# Fitting a minibinder to a DUF2200 domain-containing protein

The site on this DUF2200 domain-containing protein poses a problem of mixed chemistry. Aliphatic and aromatic side chains lie among histidines, charged groups and a loop with exposed backbone. A binder has to cover nonpolar surface while compensating polar groups for the water they lose.

Target sequence: MNTTPKHDEQMAKLTFASVYPHYVTKIEKKGRTKDELHQVIEWLTGFDENKLQELINDKVTFKTFFEKATLNSNAHLIKGVICGYRIEDIQTPLTQQVRYLDKVVDELAKGKKMEKILRSE

Starting minibinder: NSPENLSDEELEEYVIKAFLESYEDMMKLIVSMIKASDESAKKLKRVMKRILKFMKKELGKDDLLTSVFNFYLKELKKKIKRYKKGESLNN

The predicted pose of the binder on its target:
Amino acid sequence: MNTTPKHDEQMAKLTFASVYPHYVTKIEKKGRTKDELHQVIEWLTGFDENKLQELINDKVTFKTFFEKATLNSNAHLIKGVICGYRIEDIQTPLTQQVRYLDKVVDELAKGKKMEKILRSE
Amino acid sequence: NSPENLSDEELEEYVIKAFLESYEDMMKLIVSMIKASDESAKKLKRVMKRILKFMKKELGKDDLLTSVFNFYLKELKKKIKRYKKGESLNN
């Protein structure tokens, strides 16, 4: 199932700052910590803590967020279904990158062990 | 123009703009509407429910945009309950 051009436009307008509190709430309700959330995000994007805070404060869009990221070379190992989408079938690069993030946050919330989330193959 | 004085259609546009900008913009809108009046809080809730219904239809209930907006609607409901109990709305 593929995204549409309209969906991609709206994804481009979405800021990381608008999503971050939702992610914090999602994982904390399941007993995970903000530190673990940051570990997952930092693994995926190559950001350090200071850069992540800067991107939140600057209200960067996901377009800018992933343009500044150094996507983990193992991100392509993030497969399976998230929210009804098969990640490996997504053809829009920005949408796929956002779904990588969404998937690993979902895995954290579902209790997956960090070494399984942080793909090292 | 103050958001509590907007028509439903004008408020809808205001909500979408705040939603796309940041959590902070959404929380400012939510807090201002709750503090303005019970009628304003009910109007915001009605408008946000309508937006969420539209997003679920057009994007799907599990889409990231829909999920984040639903999170904001839950924040509105939580802050309404806190305000009725006399609690501070400052996080």

Every structure and outcome here is computed, and none has been confirmed by experiment. Each variant is made from the best design so far, the baseline, and compared with it.

## L64M/Y72T

In binder helix 4, L64 rests against target L14 and Y23, while Y72 hydrogen-bonds to the backbone of target S18. With methionine and threonine in their places, the modelled interaction gets much weaker, and no reliable pose emerges. Threonine is probably too short for that bond, though methionine may also fit poorly.

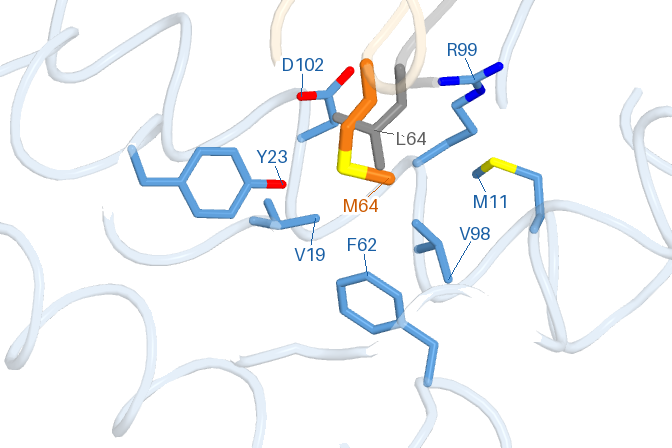
L64M, old side chain gray and new orange, with target residues including V19, Y23 and F62 in blue. Throughout, dashed lines are the polar contacts of just the one model drawn; only those that persist from model to model count as bonds in the text.

## S22T/L64A/L65F

These changes replace binder loop residue S22, beside target K59, along with L64 and its neighbour L65, which meets target Q10 and L14. Predicted affinity is far lower, and the binder's placement is uncertain. Shrinking one leucine while enlarging the next may spoil their joint fit.

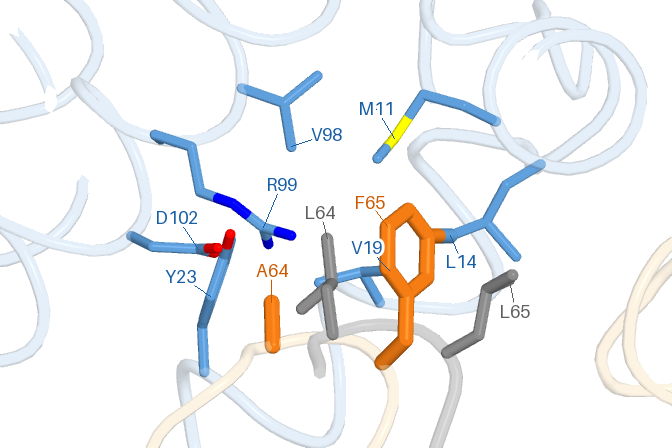
L64A/L65F amid target M11, L14, V19 and Y23.

## E21K/V68A

The backbone of E21, in binder helix 1, hydrogen-bonds to target T15; V68, in helix 4, touches target V19 and H22. Reversing the charge and trimming the valine brings a large predicted gain, and this variant becomes the baseline.

K21 keeps the backbone bond, and A68 contacts only target H22. New hydrogen bonds join the backbone of binder F19 to target S18, and that of L20 to target T15. Alanine may let the binder settle closer, but its effect cannot be separated from the lysine's.

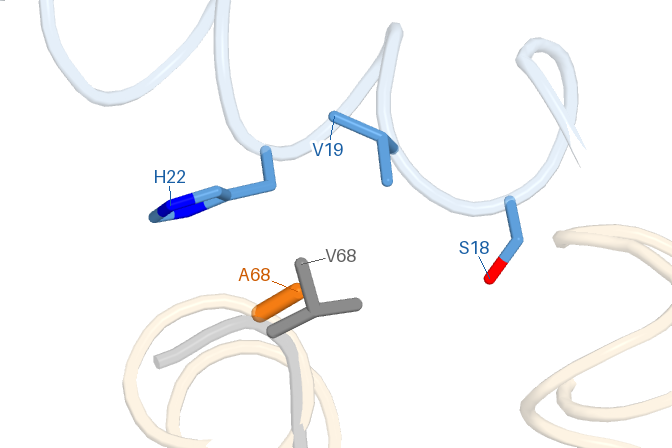
V68A beside target S18, V19 and H22.

## S22G/V31A

Binder S22 loses the side chain lying by target K59, and V31, a helix 2 residue without steady target contact, is shortened. The pair is predicted to be severely damaging, leaving no well-defined complex. The contacts do not explain so large an effect.

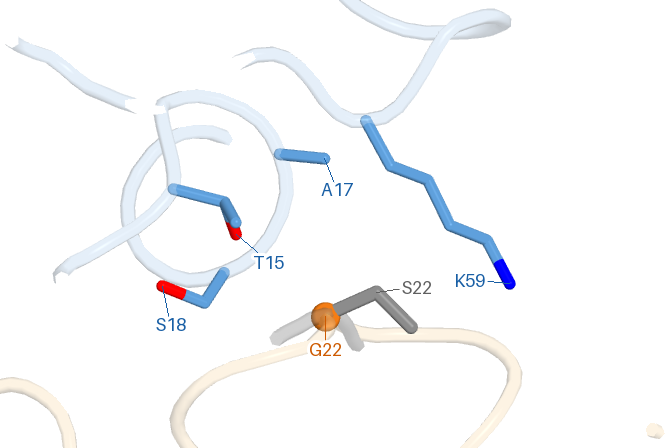
S22G near target T15, A17, S18 and K59.

## K21L/L64F

Leucine replaces binder K21, whose backbone bonds to target T15, and phenylalanine replaces L64, now surrounded by target L14, V19, Y23 and D102. A large predicted loss follows, with no dependable pose. Since leucine offers the same backbone groups, a poorly fitting ring is plausible, although the lost charge could also matter.

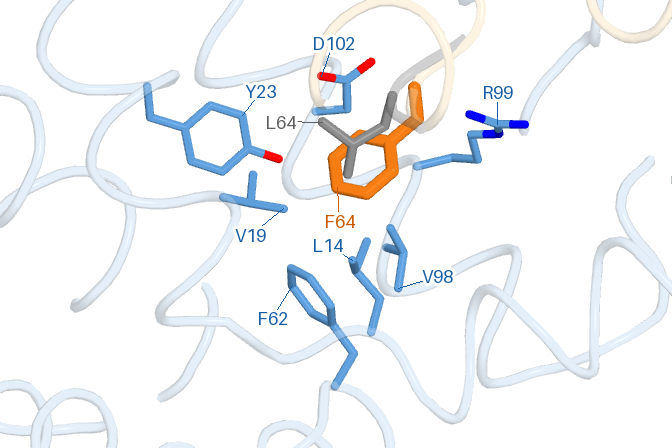
L64F among target L14, V19, Y23 and F62.

## L20K/D25P

Binder L20 lies against target K13 and L14 and bonds to T15, while D25, in helix 2, forms a salt bridge with target K59. Lysine and proline here make the modelled interaction far weaker and its geometry uncertain. Lysine may be repelled by target K13; proline removes an acid and could distort the helix.

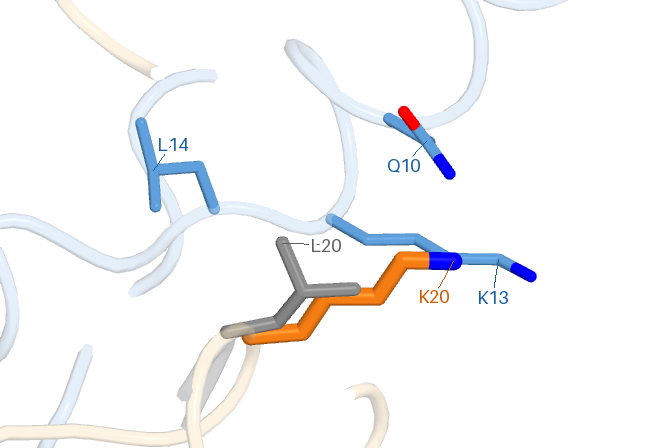
L20K, laid onto the baseline pose, near target Q10, K13 and L14.

## L65N/F71V

Both changes affect binder helix 4, where L65 contacts target M11 and L14, and F71 covers target P21, H22 and T25. Predicted affinity falls steeply, and no clear arrangement remains. A polar amide and a small valine probably cover too little nonpolar surface.

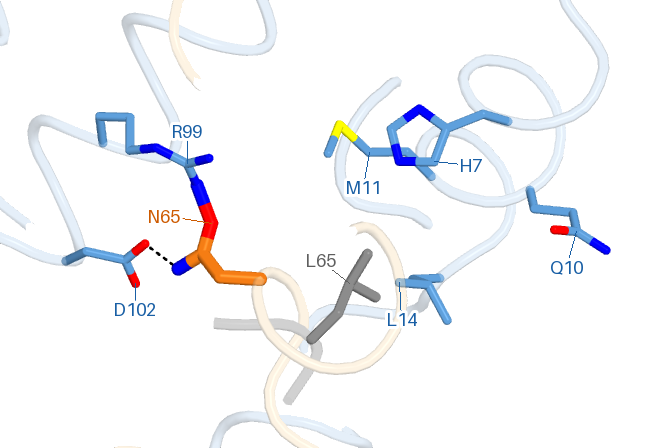
L65N beside target Q10, M11 and L14.

## F54W/L64K

Tryptophan enlarges F54, in binder helix 3 and without lasting target contact, while lysine replaces L64 against target L14, V19, Y23 and D102. The predicted loss is large and the pose unresolved. Burying a charge is a likely cost, even with target D102 nearby, though tryptophan might also disturb the fold.

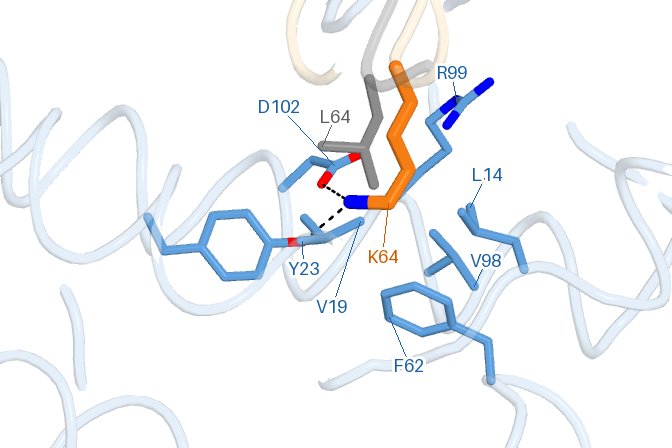
L64K among target L14, V19, Y23 and D102.

## F19A/D25E/D62S

This variant removes the ring of binder F19 from target L14, lengthens D25 opposite target K59, and neutralizes loop residue D62, which grazes target C83 and D102. The modelled interaction gets much weaker, with no settled placement. Lost packing or a displaced salt bridge could each contribute.

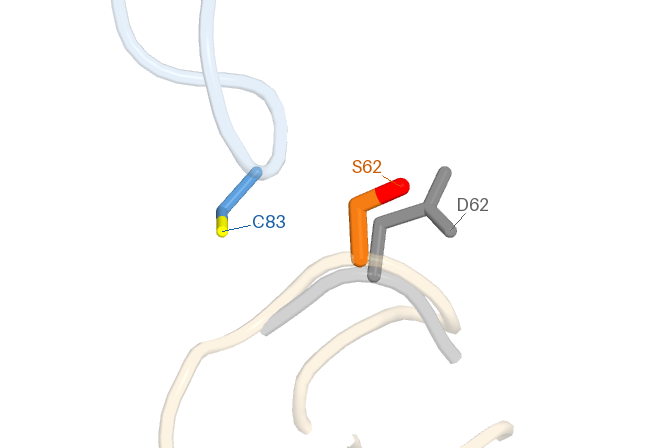
D62S next to target C83.

## Y23R/F71R/Y72F

Binder Y23 and F71, both touching target P21, become arginines, and Y72, bonded to target S18, loses its hydroxyl. Together these are predicted to be highly damaging, and the complex is poorly defined. Flexible cations presumably substitute badly for rings around a proline, and phenylalanine cannot supply the side-chain hydrogen bond.

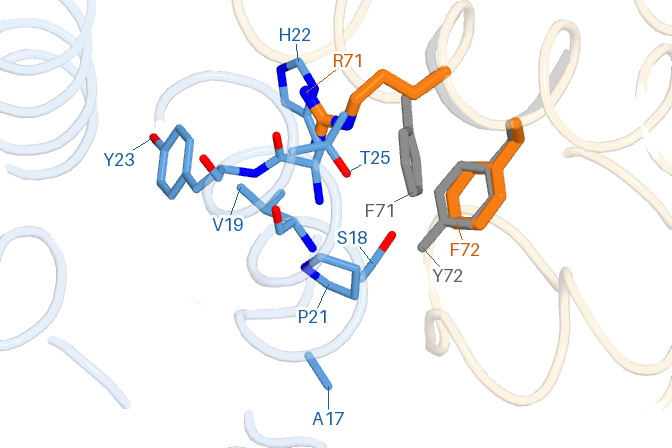
F71R/Y72F, laid onto the baseline pose, with target S18, P21, H22 and T25.

## I16F/S22G/L59Y

Binder I16, in helix 1, has no steady target partner; S22 meets target K59; and L59, in helix 3, touches target H7. With two new aromatic rings and a glycine, predicted affinity is higher, and all three changes join the baseline.

F16 reaches target Q10, while Y59 keeps the contact with target H7 and hydrogen-bonds to Q10. Binder L65 also regains contact with that glutamine, and G22 only brushes target T15, A17 and S18. Enclosing target Q10 may explain the gain, though no change is isolated. S22G also appeared in a damaging pair, so either V31A caused that loss or glycine's effect depends on context.

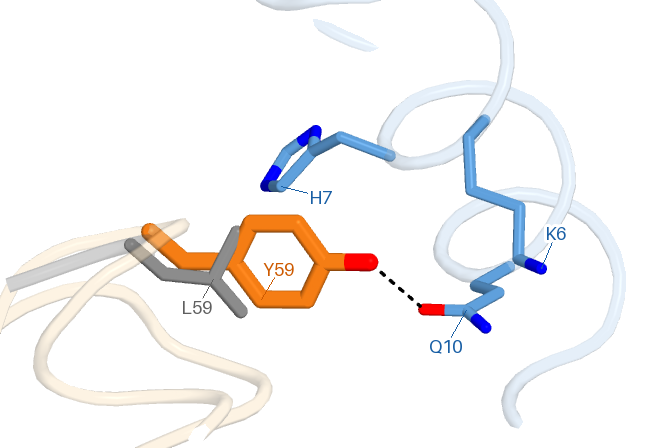
L59Y beside target K6, H7 and Q10.

## L20H/F71Q

Histidine takes the place of binder L20, against target K13 and L14, and glutamine that of F71, over target P21, H22 and T25. The result is a large predicted loss without a trustworthy pose. Both changes put polar groups where hydrocarbon packing seems useful.

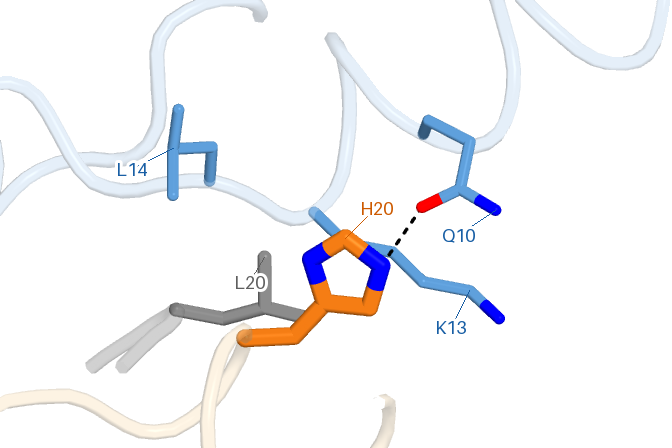
L20H near target Q10, K13 and L14.

## Y59N/Y72I

Two binder tyrosines are exchanged: Y59, engaging target H7 and Q10, and Y72, bonded to target S18. Predicted affinity is much lower, and the binder cannot be placed reliably. Asparagine probably lacks the reach of tyrosine, and isoleucine has no side-chain donor.

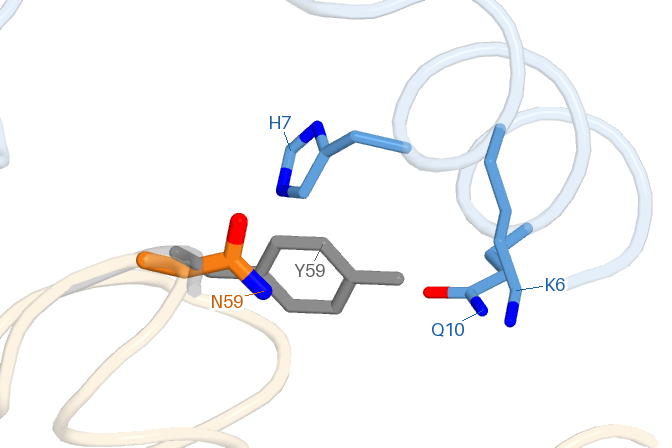
Y59N with target K6, H7 and Q10.

## L20I/L64F/L65R

This variant alters three binder leucines around target L14. L20 also bonds to target T15, L64 nestles among target M11, V19, Y23, F62 and D102, and L65 meets target H7, Q10 and M11. The modelled interaction gets far weaker, although a pose survives.

I20 preserves the backbone bonds. F64 reaches target V98 but loses M11, Y23 and D102, and R65 brings positive charge close to target R99. Binder Y59 loses its contacts and D63 its hydrogen bond to target H7. New links from binder E13 to target K6 and Q10, and from F16 to target H7, do not compensate. Repulsion and altered shape plausibly shift the interface.

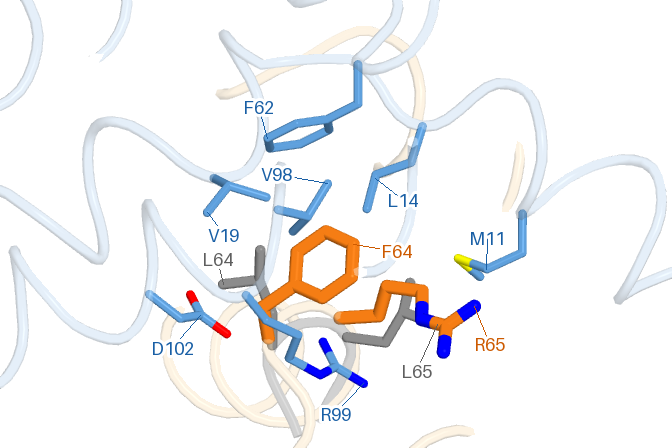
L64F/L65R amid target M11, L14, V98 and R99.

## F19T/Y59S

Small hydroxyl-bearing residues replace binder F19, on target L14, and Y59, on target H7 and Q10. This is predicted to be very damaging, and no convincing pose is found. A hydroxyl probably cannot stand in for the reach and surface of a ring.

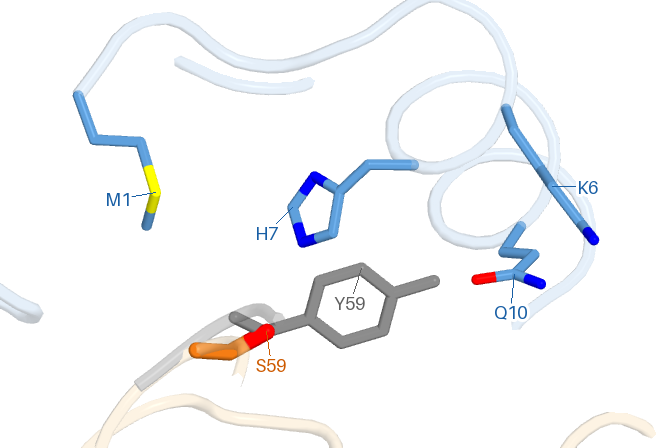
Y59S near target K6, H7 and Q10.

## F16L/D63P/A68E

Binder F16 touches target Q10, and A68 touches target H22. D63, in a binder loop, hydrogen-bonds to target H7 and pairs with target R99. Changing all three lowers predicted affinity sharply and leaves the geometry undetermined. Proline removes the salt-bridging acid, and glutamate may crowd a close approach.

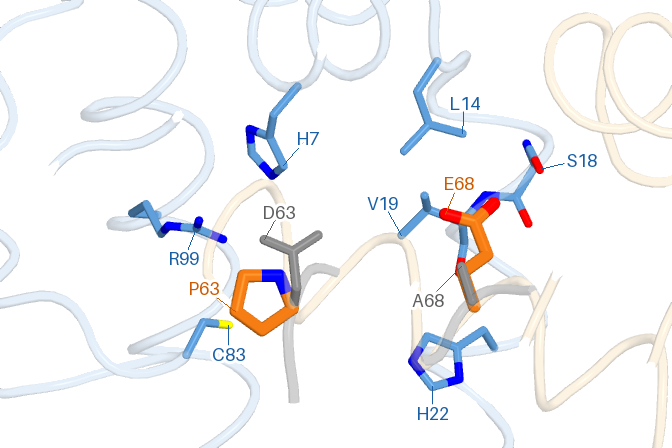
D63P/A68E, laid onto the baseline pose, with target H7, H22 and R99.

## F16Q/D62H/L65N

Amides replace binder F16, on target Q10, and L65, on target H7, Q10, M11 and L14; histidine replaces D62 beside target C83. The predicted loss is large, with no secure pose. As in the earlier L65N variant, lost nonpolar contact is a reasonable but unproven cause.

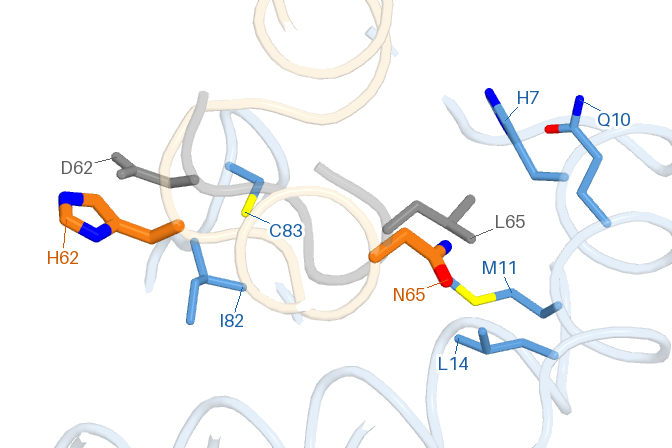
L65N/D62H with target M11, L14 and C83.

## Y23E/Y59E

Binder Y23, against target P21, and Y59, against target H7 and Q10, both become glutamate. The modelled interaction gets much weaker and loses its defined arrangement. Carboxylates are costly to strip of water and probably cannot reproduce the rings' packing.

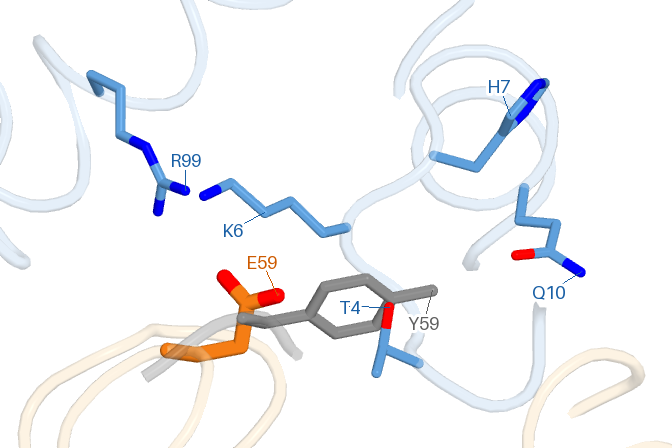
Y59E near target K6, H7, Q10 and R99.

## D25Q/L64Y

Glutamine neutralizes binder D25, the partner of target K59, and tyrosine replaces L64 among target L14, V19, Y23 and F62. Predicted affinity drops greatly, and the pose is unreliable. The missing salt bridge and a bulky, polar-tipped ring may both count.

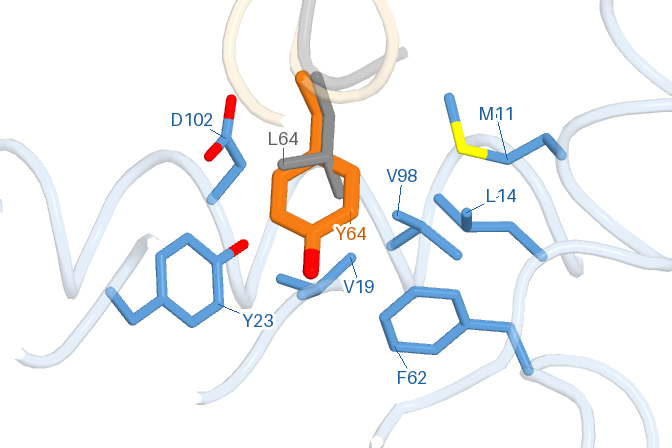
L64Y, laid onto the baseline pose, among target L14, V19, Y23 and F62.

## E21K/V68A/I16F/S22G/L59Y

The best design carries these five changes, and its predicted affinity is far higher than that of the starting minibinder.

Final sequence: NSPENLSDEELEEYVFKAFLKGYEDMMKLIVSMIKASDESAKKLKRVMKRILKFMKKEYGKDDLLTSAFNFYLKELKKKIKRYKKGESLNN

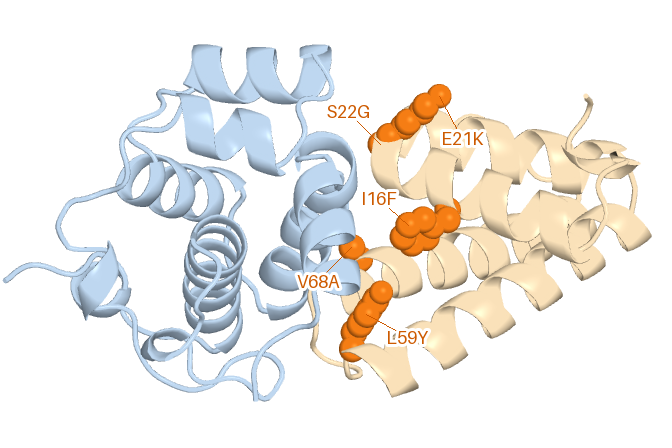
The final complex, target pale blue and binder pale orange, with side chains that differ from the start as orange spheres.

## What this target asks of a binder

The predictions favor a nonpolar centre, with binder leucines 20, 64 and 65 and F19 gathered around target L14. Beside it, the backbone of binder residues 19 to 21 bonds to target T15 and S18, an arrangement seen once K21 and the small A68 arrive together.

Around that centre, they favor aromatic binder residues: Y23 and F71 at target P21, F16 and Y59 at target Q10, and Y72 bonding to target S18. Binder acids complete the rim, with E24 and D25 facing target K59, and D63 facing target R99.

The models argue against charged, polar or differently shaped replacements for the central leucines, against removing the contacting rings, and against losing the salt bridges. Because every variant combines changes, this overall pattern is better supported than the role of any single residue.